The target was a protein from Azotobacter, a response regulator containing a CheY-like receiver domain and an AraC-type DNA-binding domain. The site combined a helical stretch from Pro14 to Thr26 with nearby Leu108 and the loop residues Glu13, Lys104, Pro105 and Phe106.

Target sequence, which may cover only one domain: MAMIRKVLLVEDEPVLAENLKAYLETRRCEVRVAHDGAGALALAASFGPDILVLDYCLPDMDAFQLLDALRGRYDGERVLMTGHPSGAVCDDAAHRGIVNILLKPFPLADLGRVVCKPQVARRERTR

Starting design, a 65-residue minibinder: MLTADQYFEKLAKELIAITRGRKMKAAKEGSEAMIRKHSASFIWHLATIIEVYLELREEEEEARQ

In silico complex, binder last:
């Protein structure tokens, strides 16, 4: 398999971020980590990710503010991680077409399923 | 990439240090609720470290075959 998925992981917890990166790398993903929204904006432009995996609460903004800032500049897949599931968060995600939400704590297999099988999700979305 | 043992040692040491610092701060502030929160977070983060460790060890074992 020649295609490697490029993942931009946006997570401010340093151990969790490195742990998620290492897991995705065992799944043949190329991963860059940003620890805040500003870093994610810079890396989105330079790294050119296929999928954005972001924590809802970032130190400088929330995930929806980041996605709004990326509008017109990033058109790839989006996965939201949150430890604080609320109706408002879920409704806002749905309005933005975000179908993959991971509720902390989650098993790493759930992350692998939504990130490392993009062919199935993409075909369904495209079709 | 780090070996499974190197990975575990690095991440577990970092997690222990971060958690100890957060719990000490919570203790100075007298917040038992925050101490419990940091303990629960430690458990989950450690479980995910173990999950990655097991994946890496399996890859290493397969490569030796």

Two binder helices faced the site. Each mutant was built on the working design, the best one up to that point, and compared with it. Every verdict on binding came from calculations on predicted structures, with nothing measured.

## Mutant 1: T48S

Per the model, T48S probably impaired recognition of the target severely. Thr48, on the binder's second helix, had hydrogen-bonded to target Asn19 and rested against target Leu108. Serine keeps the hydroxyl but lacks the methyl group, so lost nonpolar packing may have been responsible. The mutant could not be placed reliably on the target, which left that explanation tentative. Thr48 stayed.

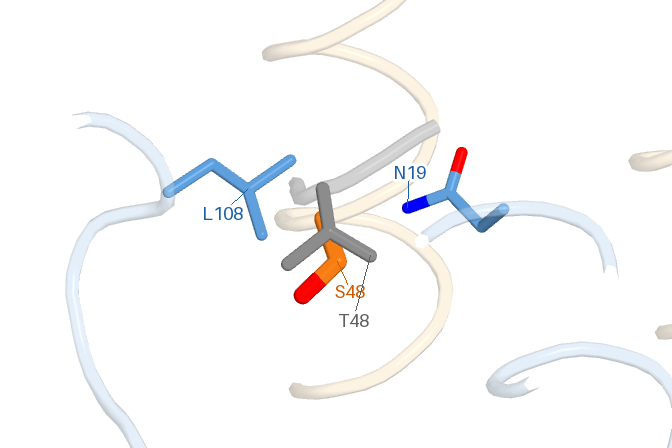
T48S beside target Asn19 and Leu108, with the old side chain in gray, the new one in orange and target residues in blue. The close-ups each come from a single predicted structure, whose polar contacts are dashed; a bond that most other predictions lack is treated as absent in the text.

## Mutant 2: E55I

With E55I in the binder, the complex was predicted to be far more stable. Glu55, on the second helix, had lain against target Tyr23 and formed a salt bridge with target Arg27. Isoleucine gave up the bridge but touched both Tyr23 and Thr26, while binder Leu11 shifted from target Val15 to Asn19. Exposed salt bridges often contribute little, and covering an aromatic ring and a threonine with hydrocarbon was probably worth more. E55I entered the working design.

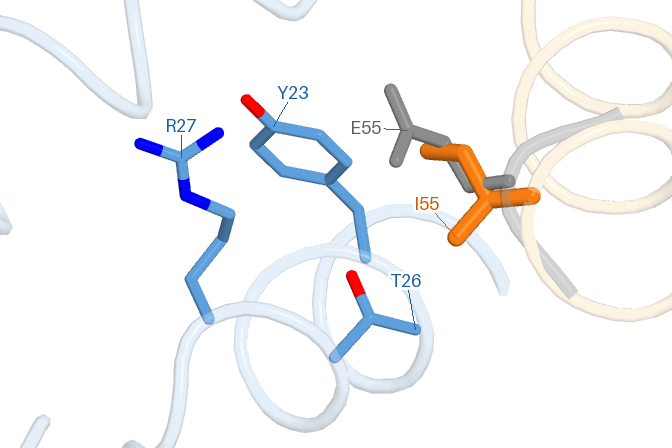
E55I with target Tyr23, Thr26 and Arg27.

## Mutant 3: Y7E, K10H, E51V

Predicted affinity after Y7E, K10H and E51V fell far below that of the working design. On the first helix, Tyr7 had hydrogen-bonded to target Asn19 and touched Ala22, and Lys10 had paired with target Glu18. Neither replacement held a lasting contact. On the second helix, Val51 met target Leu108 as glutamate had. The first-helix losses seemed the likelier cause, though no mutation was isolated. All three were dropped.

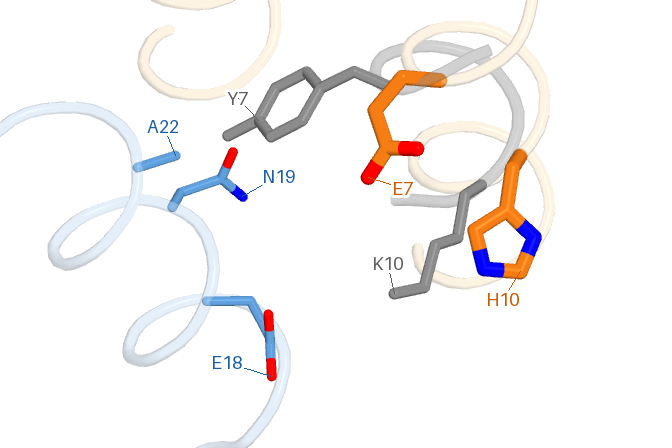
Y7E and K10H with target Glu18, Asn19 and Ala22.

## Mutant 4: I49L

The model indicated that I49L probably enhanced recognition. Ile49, on the second helix, had only grazed target Val15 and Asn19, whereas leucine, which branches farther from the backbone, settled against Asn19.

Binder Tyr7 gained a hydrogen bond to the backbone of target Glu18, and binder His45 and Val52 reached target Glu13 and Asn19, respectively. Binder Leu11 left Asn19, and target Glu18 lost both its salt bridge to Lys10 and its closeness to the like-charged Glu14. A better overall fit plausibly explained the gain, and I49L was carried forward.

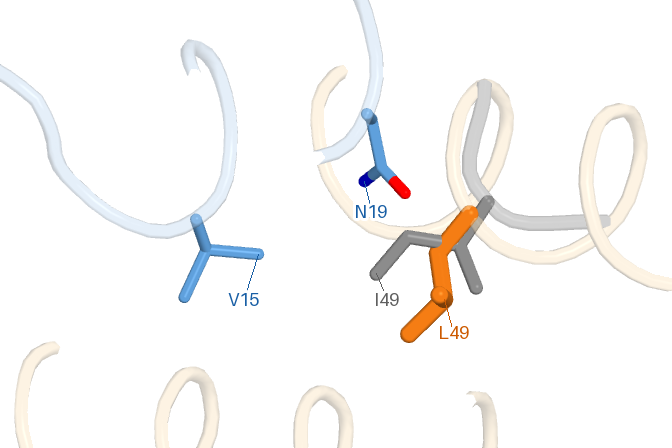
I49L with target Val15 and Asn19.

## Mutant 5: V52T

Once the binder acquired V52T, the modelled complex was less stable. Val52, on the second helix, had leaned on target Asn19, and the similarly shaped threonine hydrogen-bonded to it instead. Among several first-helix shifts, Lys10 regained its salt bridge to target Glu18 while Tyr7 lost its bond to that residue's backbone. The new hydrogen bond may not have repaid the cost of taking a hydroxyl out of water. Val52 remained.

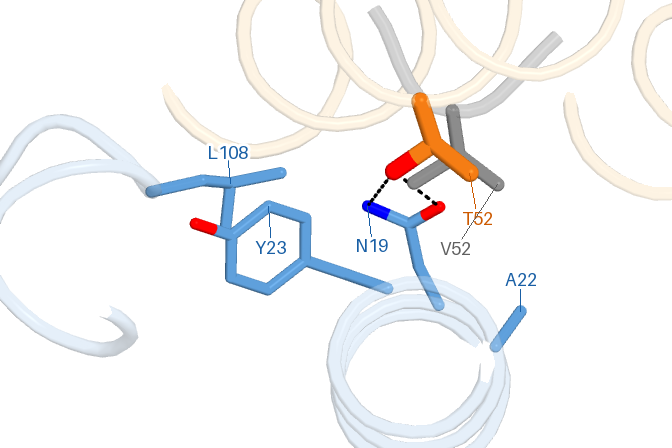
V52T with target Asn19, Ala22, Tyr23 and Leu108.

## Mutant 6: V52M

Computed affinity diminished with V52M. Methionine reached beyond target Asn19 to Ala22, Tyr23 and Leu108. Despite that and some polar gains elsewhere, binder Leu49 and Glu59 lost their contacts with target Asn19 and Thr26, and Tyr7 lost its bond to the target backbone. The longer side chain perhaps displaced its neighbors, so touching more residues brought no net benefit. The mutation was set aside.

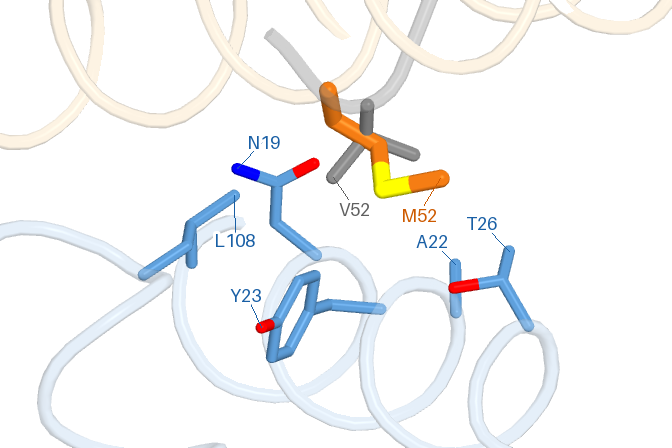
V52M with target Asn19, Ala22, Tyr23, Thr26 and Leu108.

## Mutant 7: L11H

According to the model, L11H probably left recognition intact. Leucine and histidine both lay against target Glu18 from this first-helix position, suggesting that the contact did not require a purely nonpolar side chain. With no clear gain, the working design kept Leu11.

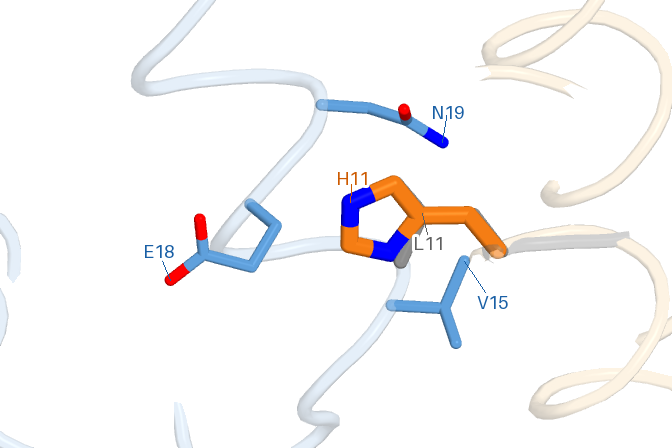
L11H with target Val15, Glu18 and Asn19.

## Mutant 8: K23L, T48V, E59L

A binder carrying K23L, T48V and E59L was expected to form a more stable complex. In the working design, Thr48 touched target Asn19 and Leu108 without its original hydrogen bonds. Valine, with a methyl in place of the hydroxyl, kept both contacts and added target Leu16. Leu59, late in the second helix, met target Thr26 as glutamate had, and first-helix position 23 made no lasting contact before or after.

Better nonpolar packing at position 48 was a plausible explanation, but the credit could not be divided. All three mutations joined the working design.

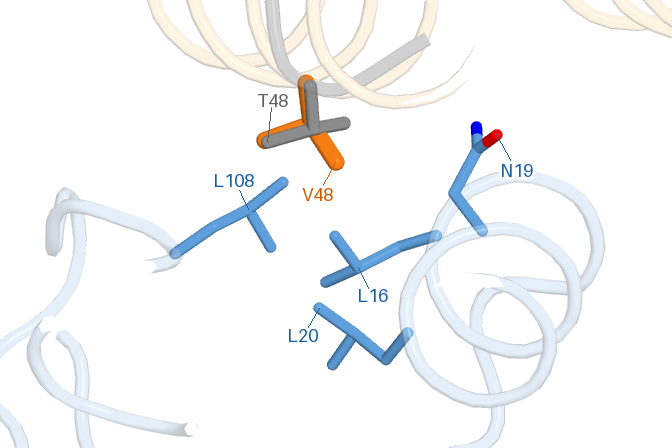
T48V with target Leu16, Asn19, Leu20 and Leu108.

## Mutant 9: L15G

With L15G, predicted affinity dropped steeply. Leu15, on the binder's first helix, had covered target Val15. Glycine hardly reached it, although binder Leu11 picked up a contact there. Glycine both removes side-chain packing and tends to destabilize helices, and either effect could have contributed. Leu15 was kept.

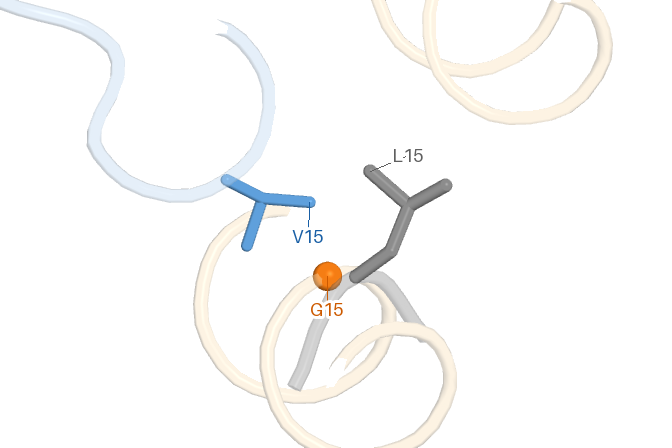
L15G with target Val15.

## Mutant 10: V48I, V52L, L59Q

Per the model, V48I, V52L and L59Q together probably impaired recognition. Ile48 lost target Leu16, Leu52 spread from target Asn19 onto Ala22 and Tyr23, and Gln59 still met target Thr26. On the first helix, Lys10 and Leu11 gained contacts, but Tyr7 lost both hydrogen bonds and Ile18 left target Pro14. Extra bulk at 48 and 52 may have shifted the binder, though the individual effects were unresolved. None was adopted.

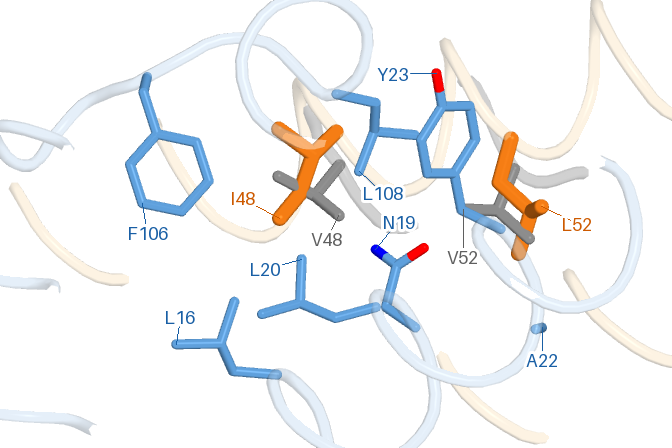
V48I and V52L with target Leu16, Asn19, Leu20, Ala22, Tyr23, Phe106 and Leu108.

## Mutant 11: Y7F, L11Q, W44G

Given Y7F, L11Q and W44G, the complex was computed to be less stable. Phe7 touched target Asn19 and Ala22 but lacked tyrosine's hydrogen bonds, while Gln11 traded contact with target Glu18 for a hydrogen bond to Asn19.

Trp44, on the second helix, had spanned target Leu16, Lys104, Pro105 and Phe106 and hydrogen-bonded to the Phe106 backbone. Glycine preserved none of this, and binder Val48 and Ile55 also lost contacts. Removing the large ring probably mattered, though its share was unknown. The working design was unchanged.

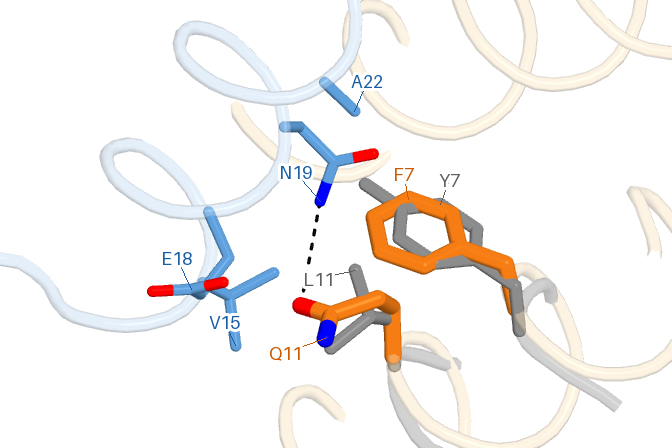
Y7F and L11Q with target Val15, Glu18, Asn19 and Ala22.

## Mutant 12: L49N

Modelled affinity was about the same with L49N. Like leucine, the new asparagine sat against target Asn19, and it also formed a hydrogen bond there. Pairing the two amides may have just offset the cost of shedding their water. Leu49 stayed.

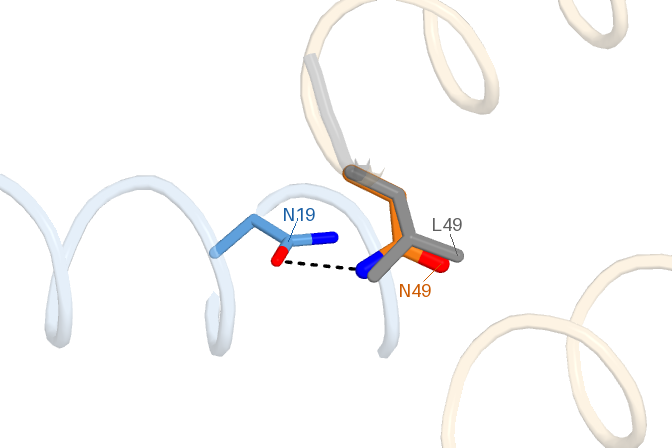
L49N with target Asn19.

## Mutant 13: Y7N, I55T, L56I

In the prediction, Y7N, I55T and L56I probably weakened recognition. The short Asn7 lost tyrosine's hydrogen bonds and only brushed target Asn19 and Ala22. Thr55 kept target Thr26 but lost Tyr23, and binder position 56 scarcely met Thr26 with either side chain. Shorter reach at 7, 55 or both could have explained the decline. The set was discarded.

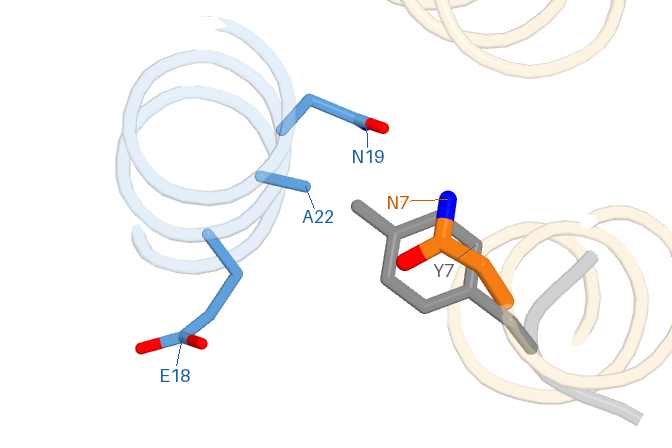
Y7N with target Glu18, Asn19 and Ala22.

## Mutant 14: V52A

With V52A, a less stable complex was expected. Alanine still touched target Asn19, and binder Glu51 gained a hydrogen bond to the backbone of target Leu108, so the contacts did not explain the loss. Alongside the threonine and methionine results, it suggested that position 52 needed both valine's size and its nonpolar character. Valine was retained.

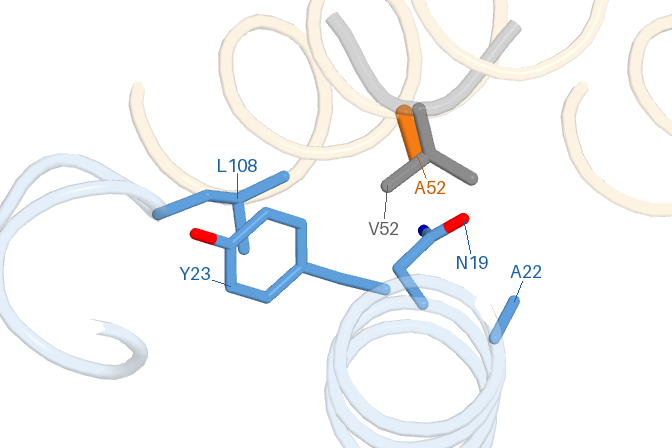
V52A with target Asn19, Ala22, Tyr23 and Leu108.

## Mutant 15: W44M

W44M lowered predicted affinity relative to the working design. Methionine kept target Lys104 and Pro105 but lost Leu16 and Phe106, including the backbone hydrogen bond. Binder Val48 and Ile55 parted from target Leu108 and Thr26, although binder Leu11 and Glu51 gained contacts. A flexible nonpolar chain apparently could not replace tryptophan's broad ring and hydrogen-bond donor. Trp44 remained.

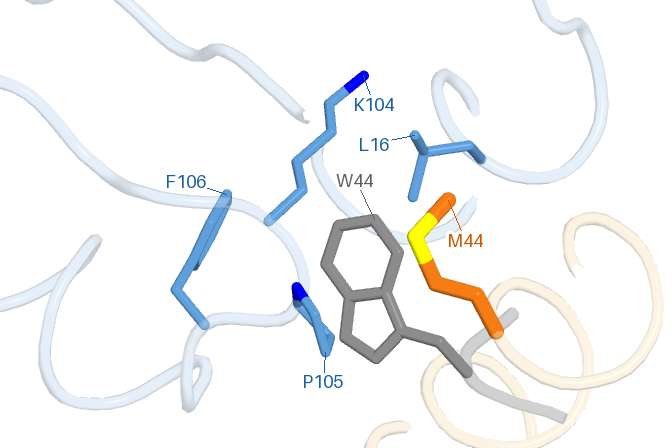
W44M with target Leu16, Lys104, Pro105 and Phe106.

## Mutant 16: E51N

The model suggested that E51N probably left recognition as it was. Glu51 had rested on target Leu108, which the shorter asparagine only skimmed, and binder Leu11 gained a contact with target Val15. The packing at 51 seemed either minor or easily compensated. The mutation was not carried forward.

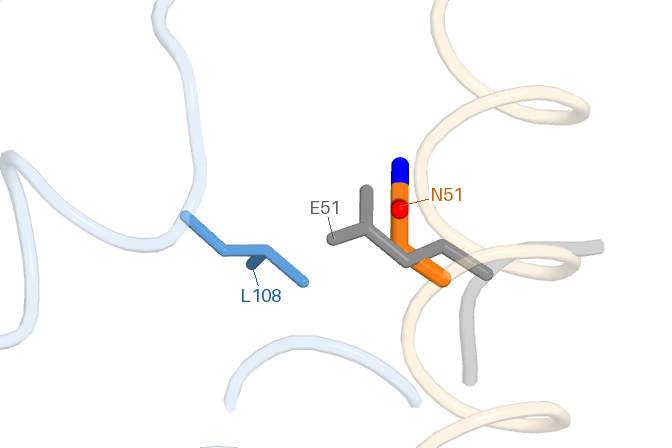
E51N with target Leu108.

## The resulting design

The best design overall was mutant 8, which carried K23L, T48V, I49L, E55I and E59L. It was predicted to bind far better than the starting design, and its interface was modelled with confidence.

Final sequence: MLTADQYFEKLAKELIAITRGRLMKAAKEGSEAMIRKHSASFIWHLAVLIEVYLILRELEEEARQ

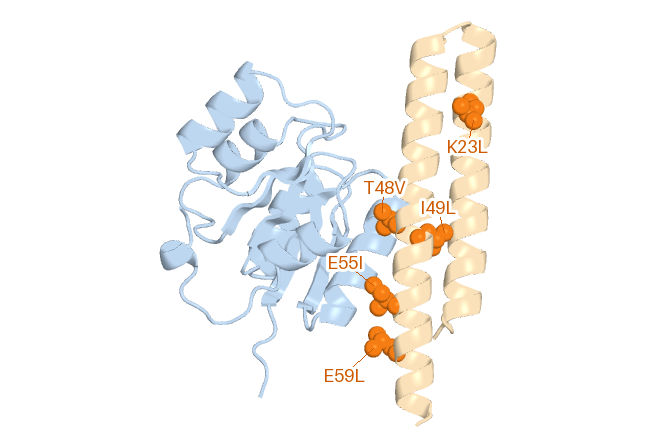
The whole final complex, with the target in pale blue, the binder in pale orange and side chains that differ from the start as orange spheres.

## What the target asked of a binder

On the binder's second helix, the predictions favored a largely nonpolar face: tryptophan at 44 against target Leu16 and the Lys104 to Phe106 loop, valine at 52 against Asn19, and isoleucine at 55 across Tyr23 and Thr26. Position 49 did better with leucine than isoleucine and also accepted asparagine. Binder Val48, between target Leu16, Asn19 and Leu108, and Leu59, on target Thr26, were favored as part of a group with Leu23.

On the first helix, the predictions favored leucine at 15 over target Val15 and, judging only from combined mutations, a hydrogen-bonding tyrosine at 7 beside target Glu18 and Asn19. Binder Arg22 paired with target Glu13 but was never varied. There was more freedom at position 11, which tolerated histidine, and at second-helix position 51, which tolerated asparagine.

The single changes most strongly disfavored in the predictions were serine at 48 and glycine at 15. The models also argued against keeping glutamate at 55, shrinking Trp44, stripping the contacts from positions 7 and 10 together, and making Val52 smaller, longer or more polar, even when the replacement made additional contacts.